# Reading a nanobody interface on a DUF4177 protein

A tryptophan on one strand of the target lies amid a site that mixes aromatic side chains with charged and polar ones. The target is a DUF4177 domain-containing protein from Sphingomonadales, possibly just one domain of it, and the binder is a 112-residue nanobody.

Target sequence: MSAGKEFLAWDYHFASEGHSVPSPEFLRTKLTEFYEQGWSLVSAVPYTERGQEGFTTGIMHYLDRVIRP

Starting nanobody: EVQLVESGGGLVQAGGSLRLSCVASGIDFGLNQLAWYRQPPGNERDWVATIVASITNYADSVKGRFTVSRDNAKNTLYLQMNSLEPEDTATYYCWDFVHRIWGQGTLVTVSS

Here is the predicted structure of the unmutated complex.
């Protein structure tokens, strides 16, 4: 019996959360919630929206989780 | 063709409740990050609530009154709105972060 994986992308867009820069407290809280639901962080990639050069505007998080039968 | 269609808006008295729905066609929501936004008359579109997998987050102005949820079997995102206030009057939109598409919106009017 093989286990599969499912994948998830979570977009932490700072302005949508009322933040001008990434909040370590918000990140810790949300990553803990993901972990408690069985998710593991695979990669986190900062990004800049077009027209906002020189600023990081969000962090894309890629997570996976084992699918249990 | 990919579409998001919001429904459930209407006129309601302050203190009342409504449940909004956003049904997707042409795609499956799955575990995607989805959000509700609202645009009050004459104002910018404001974030209301987000769900990713089963994890939710809310704007301070709606915490305790609004609940976002999804039903993947029906490919539907919901927003349960309780204790409505006149300041909640807006057109409500759903947004799919993966497919980068908006619905057409559903109008909610809360009278005092």
């Amino acid at each position: 019996m093989s286990a599969g994986k499912e994948f998830l992308a979570w977009d932490y867009h700072f302005a949508s959360e009322g933040h001008s820069v990434p909040s370590p407290e918000f990140l810790r809280t949300k990553l803990t919630e993901f972990y408690e639901q069985g998710w593991s962080l695979v990669s986190a990639v900062p990004y800049t929206e077009r027209g906002q050069e020189g600023f990081t505007t969000g962090i894309m998080h890629y997570l996976d989780r084992v699918i249990r039968p | 063709e990919v579409q998001l269609v919001e429904s459930g808006g209407g006129l309601v008295q302050a203190g009342g409740s409504l449940r909004l729905s956003c049904v997707a066609s042409g795609i499956d929501f799955g575990l995607n990050q989805l959000a509700w936004y609202r645009q009050p008359p004459g104002n910018e579109r404001d974030w209301v609530a987000t769900i990713v997998a089963s994890i939710t987050n809310y704007a301070d102005s709606v915490k305790g009154r609004f609940t976002v949820s999804r039903d993947n079997a029906k490919n539907t995102l919901y927003l349960q709105m309780n204790s409505l206030e006149p300041e909640d009057t807006a057109t409500y939109y759903c947004w799919d972060f993966v497919h980068r598409i908006w619905g057409q919106g559903t109008l909610v009017t809360v009278s005092s």

The structures and all effects on binding described here come from computer prediction, with no laboratory measurement behind them. Each round makes one mutation in the incumbent, the best design so far, and only a mutation that ranks higher is carried forward. Residues are numbered sequentially along each chain, without an antibody numbering scheme.

## CDR1 and the target's strands

Q: Binder L31 rests against the target's loop residue W39. What does L31F do?

A: The predicted effect is negative. The phenylalanine still touches W39 and also reaches target E6 and L8, so the contacts do not explain the decline. Touching more residues need not mean fitting better.

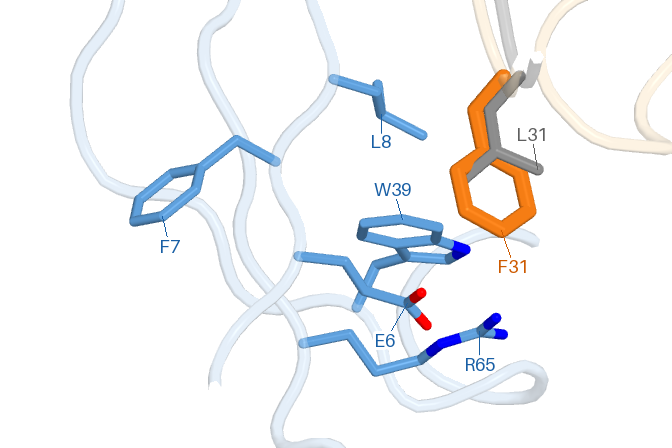
Binder mutation L31F near target E6, L8 and W39, with the old side chain in gray, the new one in orange and target residues in blue. In every panel, a dashed line is a polar contact in that particular model; the text follows the consensus of the predictions, so the two can differ.

Q: Binder Q33 lies against target D11 and hydrogen-bonds to its backbone. How does Q33V fare?

A: It ranks far lower, and the model cannot place the nanobody with confidence. Valine is shorter and has no polar group in its side chain, so losing the hydrogen bond is a likely cause.

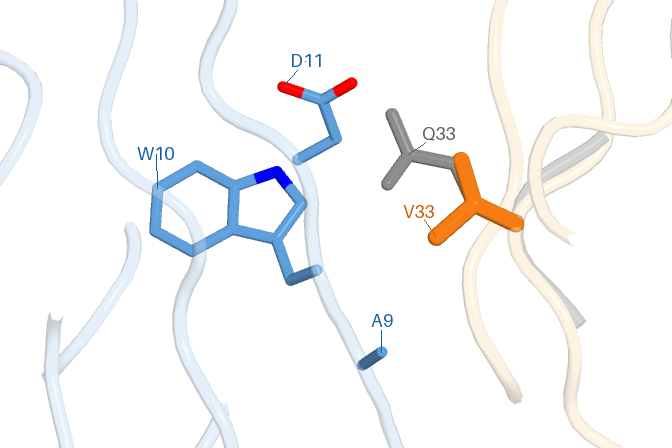
Q33V laid onto the earlier design's pose, beside target A9, W10 and D11.

## CDR2 and the helical face

Q: Binder I55 sits on the target's helix residues E33, F34 and Q37. What happens with I55R?

A: The calculation strongly disfavors it and yields no reliable pose. Arginine could in principle pair with E33, but a long, charged side chain probably suits the ring of F34 poorly, and the target's positive K30 is nearby.

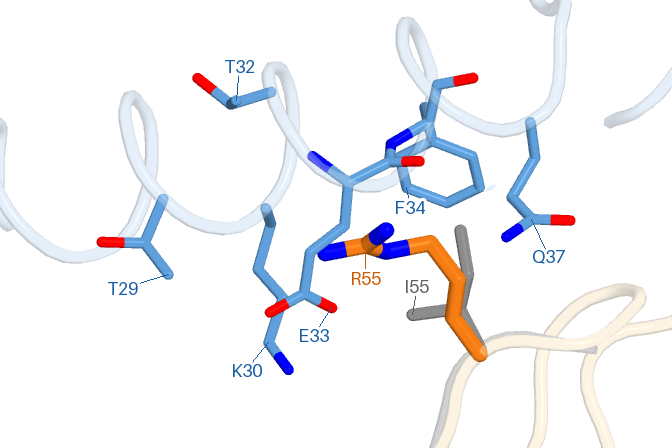
I55R laid onto the earlier design's pose, near target K30, E33, F34 and Q37.

Q: I55V shortens that same isoleucine, which touches target E33, F34 and Q37, by one carbon. What is the result?

A: It outperforms the starting design in silico and becomes the incumbent. Valine keeps E33 and F34 but no longer reaches Q37. It remains nonpolar and branched at the beta carbon, and its smaller size may let it settle more comfortably against the helix.

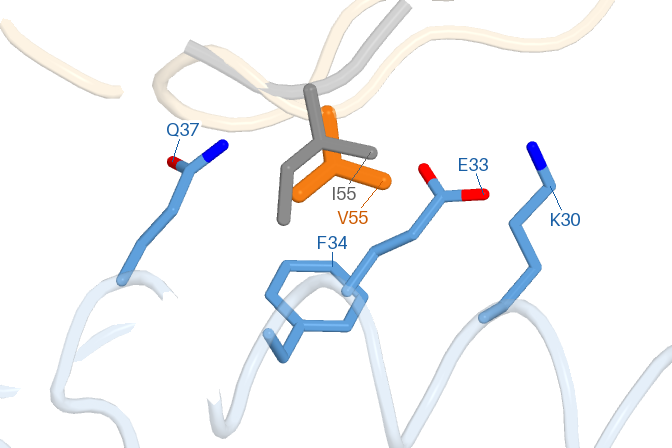
I55V with target K30, E33, F34 and Q37.

Q: Binder V55 now touches target E33 and F34. How does V55L compare?

A: Leucine ranks lower. It regains the contact with target Q37, but the backbone of binder T56 loses its hydrogen bond to target K30. A side chain that branches farther out may nudge this stretch of CDR2 out of position.

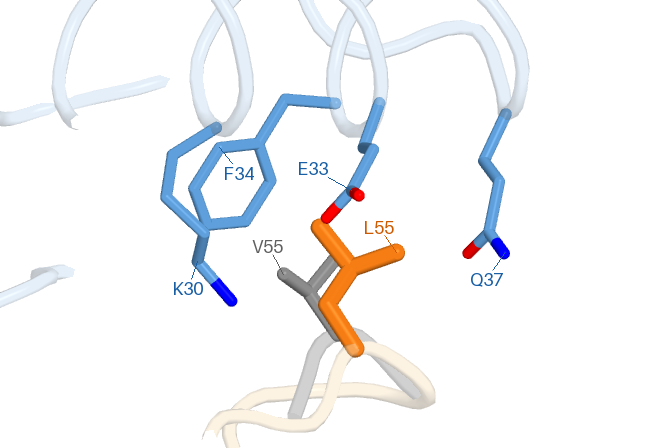
V55L with target K30, E33, F34 and Q37.

Q: What if V55W puts an aromatic side chain where valine meets target E33 and F34?

A: The predicted effect is strongly negative, and no dependable docked structure emerges. The indole ring is probably too bulky for this spot, consistent with valine ranking above both isoleucine and leucine.

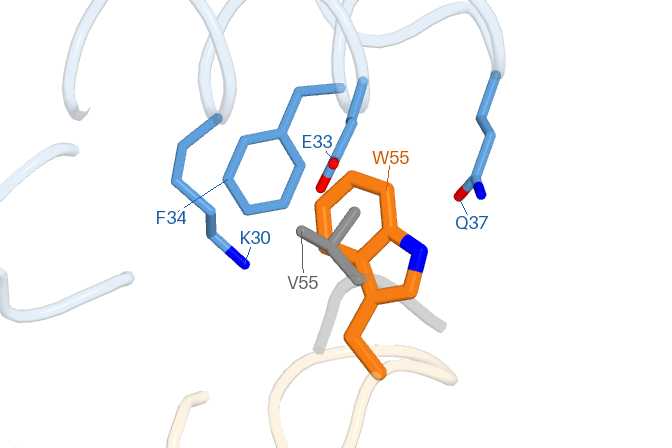
V55W with target K30, E33, F34 and Q37.

Q: Binder T50, also in CDR2, only grazes target E17. What comes of T50V?

A: It underperforms in silico. Valine makes no persistent contact with the target, and the binder's framework residue W47 loses a contact with target S16. The mutation swaps a hydroxyl for a methyl at nearly the same size, which suggests that the polar group helps, perhaps indirectly.

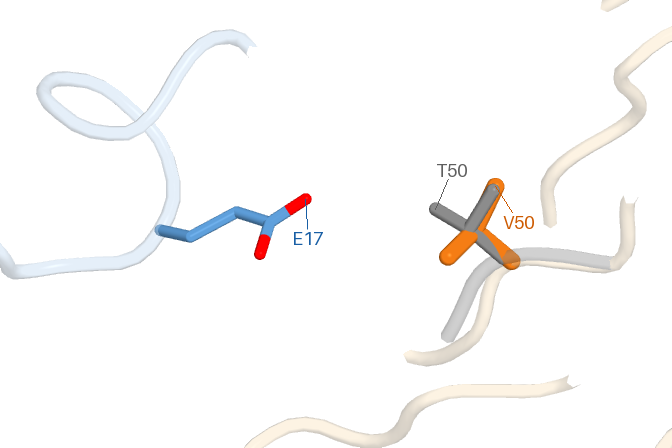
T50V beside target E17.

## CDR2 from rim to center

Q: Binder S54 hydrogen-bonds to target Q37. Where does S54E rank?

A: It comes out about level with the incumbent, so serine stays. Glutamate lies against Q37, hydrogen-bonds to target W39 and forms a salt bridge with target R65. These gains may be offset by the lost bond to Q37 and the cost of fixing a flexible, charged side chain in place.

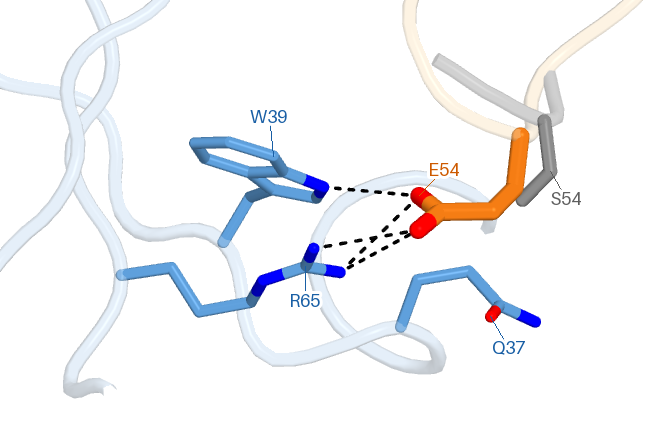
S54E with target Q37, W39 and R65.

Q: Binder V52 nestles among target L8, W10 and F34. What is the effect of V52F?

A: It is predicted to destabilize the complex severely, leaving the nanobody's position uncertain. Valine already reaches all three hydrophobic residues, so there is probably no room for a phenyl ring, however well its chemistry matches.

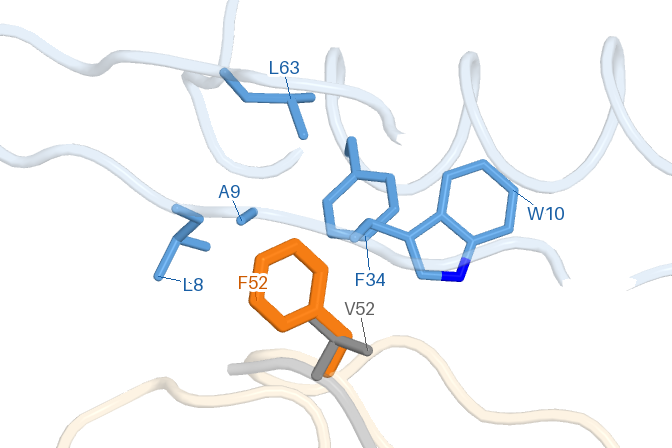
V52F laid onto the earlier design's pose, near target L8, W10, F34 and L63.

Q: Binder N57 hydrogen-bonds to target E17 and touches F26 and K30. How does N57M turn out?

A: The calculation favors it, and the new incumbent carries V55 and M57. Methionine gives up the hydrogen bond, keeps F26 and K30, and adds target W10 and F34. Binder W47 loses its contact with target S16 in this model. A flexible, nonpolar side chain likely suits the three aromatic rings well enough to outweigh both losses.

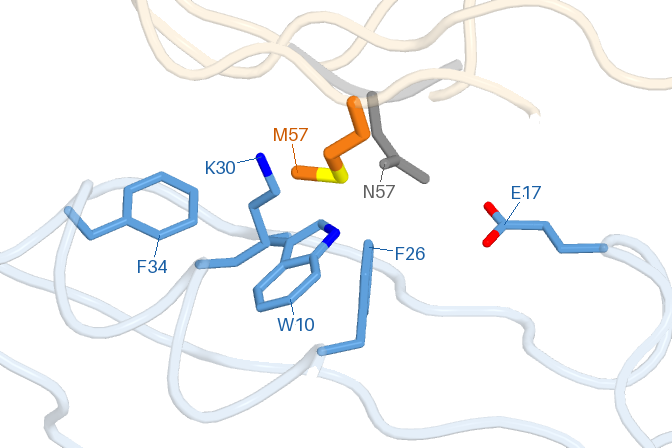
N57M with target W10, E17, F26, K30 and F34.

## CDR3 and the strand aspartate

Q: Binder F97 leans on target D11. What does F97R change?

A: It is predicted to stabilize the complex, and R97 joins V55 and M57 in the incumbent. Arginine keeps the contact with D11 and adds a salt bridge to it. The likely gain is that the carboxylate now faces an opposite charge in place of a nonpolar ring.

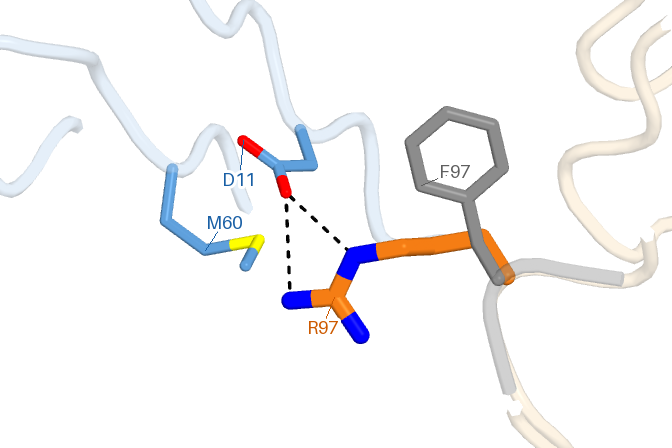
F97R with target D11 and M60.

## Around the CDR2 and CDR1 loops

Q: S54T adds a methyl group to the binder serine that hydrogen-bonds to target Q37. How does it compare?

A: The ranking is essentially unchanged, and serine is retained. Threonine only brushes Q37. Together with the glutamate result, this suggests that the hydrogen bond to Q37 is not essential in itself.

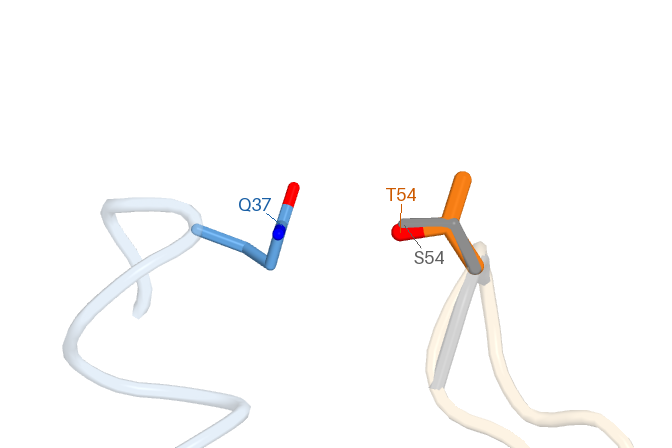
S54T beside target Q37.

Q: Binder V55 rests on target E33 and F34. What follows from V55E?

A: It underperforms by a wide margin in silico. Glutamate touches E33, F34 and Q37, forms a salt bridge with target K30 and hydrogen-bonds to Q37, but it also sits close to the negative E33. That repulsion, along with placing a charge against F34, probably outweighs the new bonds. Both charges tried here are disfavored.

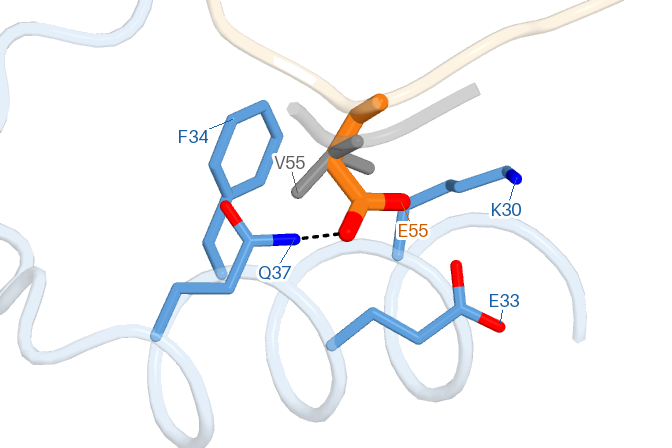
V55E with target K30, E33, F34 and Q37.

Q: With S54I, a nonpolar side chain replaces the binder's hydrogen-bond partner for target Q37. What does the calculation say?

A: It disfavors the mutation. Isoleucine touches Q37 without a hydrogen bond, and neighboring binder A53 loses its contacts with target L8 and W39. Since glutamate and threonine are tolerated, the trouble may be nonpolar bulk that shifts the loop.

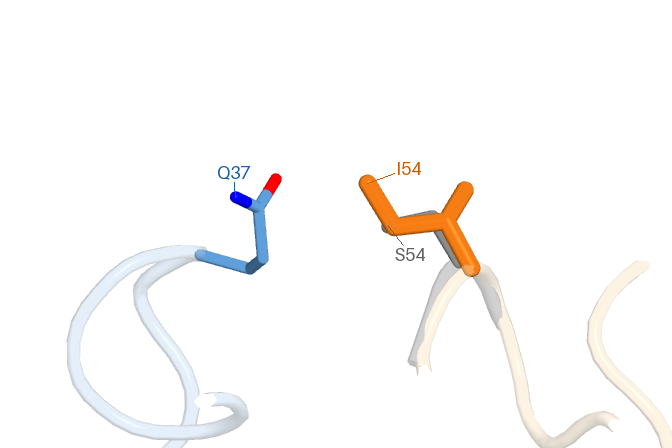
S54I beside target Q37.

Q: Binder D28 in CDR1 has no lasting contact with the target. What is the outcome of D28N?

A: The predicted effect is neutral, and the incumbent stands. Asparagine makes no lasting contact either, so this charge appears to matter little to the modelled interface.

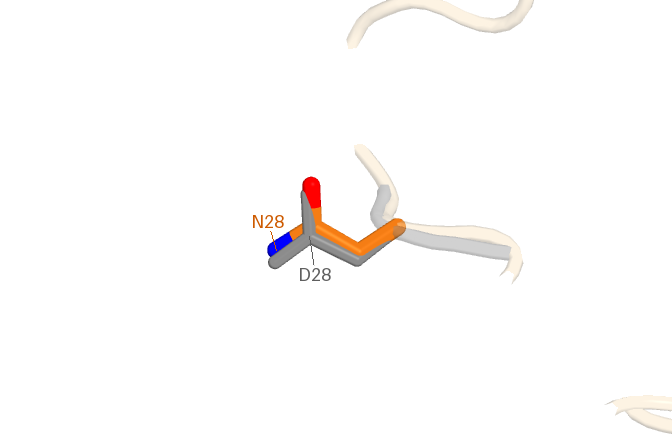
D28N, with no target residue close enough to be drawn.

Q: V55G removes the binder side chain that meets target E33 and F34. How does the design respond?

A: It ranks far lower, and the model settles on no trustworthy pose. Glycine offers no side chain to cover F34 and may also loosen the loop. Smaller is therefore favored only up to a point.

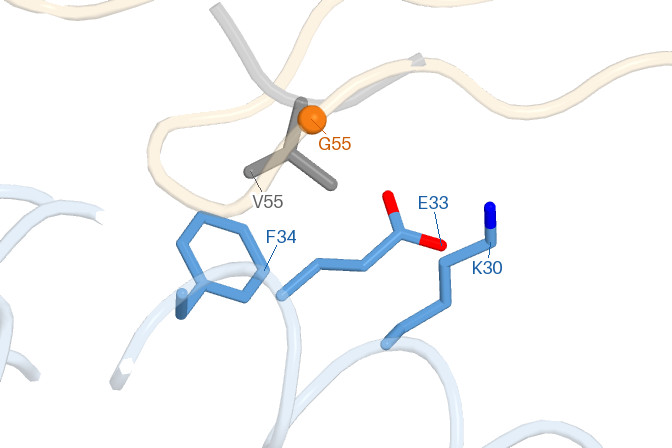
V55G laid onto the earlier design's pose, near target K30, E33 and F34.

Q: Binder Q33 touches target D11 and hydrogen-bonds to its backbone. What does Q33Y bring?

A: The predicted effect is sharply negative. Tyrosine lies against target W10 and D11, but the backbone hydrogen bond is gone, and binder A53 loses contact with target L8. Valine cannot make that bond either, so both results suggest a need for glutamine's reach and amide group.

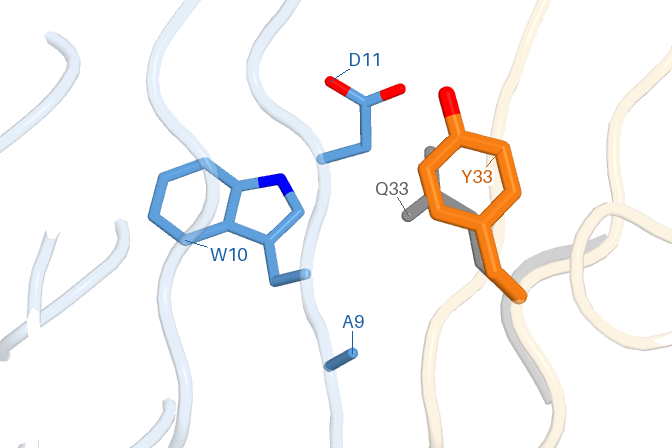
Q33Y with target A9, W10 and D11.

## The whole interface

The best design overall carries I55V, N57M and F97R. It ranks far higher than the starting nanobody, although its predicted interface is only moderately confident. In its model, binder W47 touches both S16 and E17 of the target.

Final nanobody: EVQLVESGGGLVQAGGSLRLSCVASGIDFGLNQLAWYRQPPGNERDWVATIVASVTMYADSVKGRFTVSRDNAKNTLYLQMNSLEPEDTATYYCWDRVHRIWGQGTLVTVSS

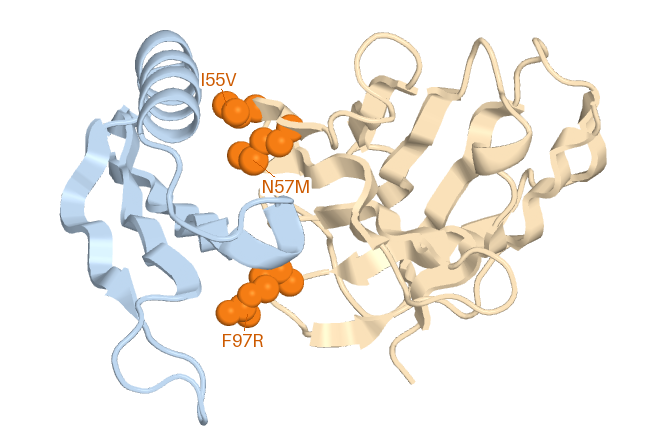
The final complex, with the target in pale blue, the binder in pale orange and the side chains that differ from the start as orange spheres.

## What this target wants from a binder

The predictions favor a closely fitted, nonpolar CDR2 surface over the target's L8, W10, F26 and F34. That means valine at binder positions 52 and 55 and a flexible methionine at 57. Position 55 is especially selective: every larger or charged residue tried, as well as glycine, ranks below valine. Alongside these, binder A53 meets target L8 and W39, and the backbone of binder T56 bonds to target K30. Losing these contacts accompanies several lower rankings.

At target D11, the predictions favor two polar partners from the binder: Q33 for the backbone and R97 for the carboxylate. Binder position 54 accepts serine, threonine or glutamate, position 50 does better with threonine than valine, and position 28 is indifferent between aspartate and asparagine.

The changes to avoid, by these predictions, are aromatic rings at binder positions 31, 33, 52 and 55, either charge at 55, nonpolar bulk at 54, and loss of the glutamine at 33. Added contacts alone are a poor guide, because shape and charge have to suit the target surface beneath them.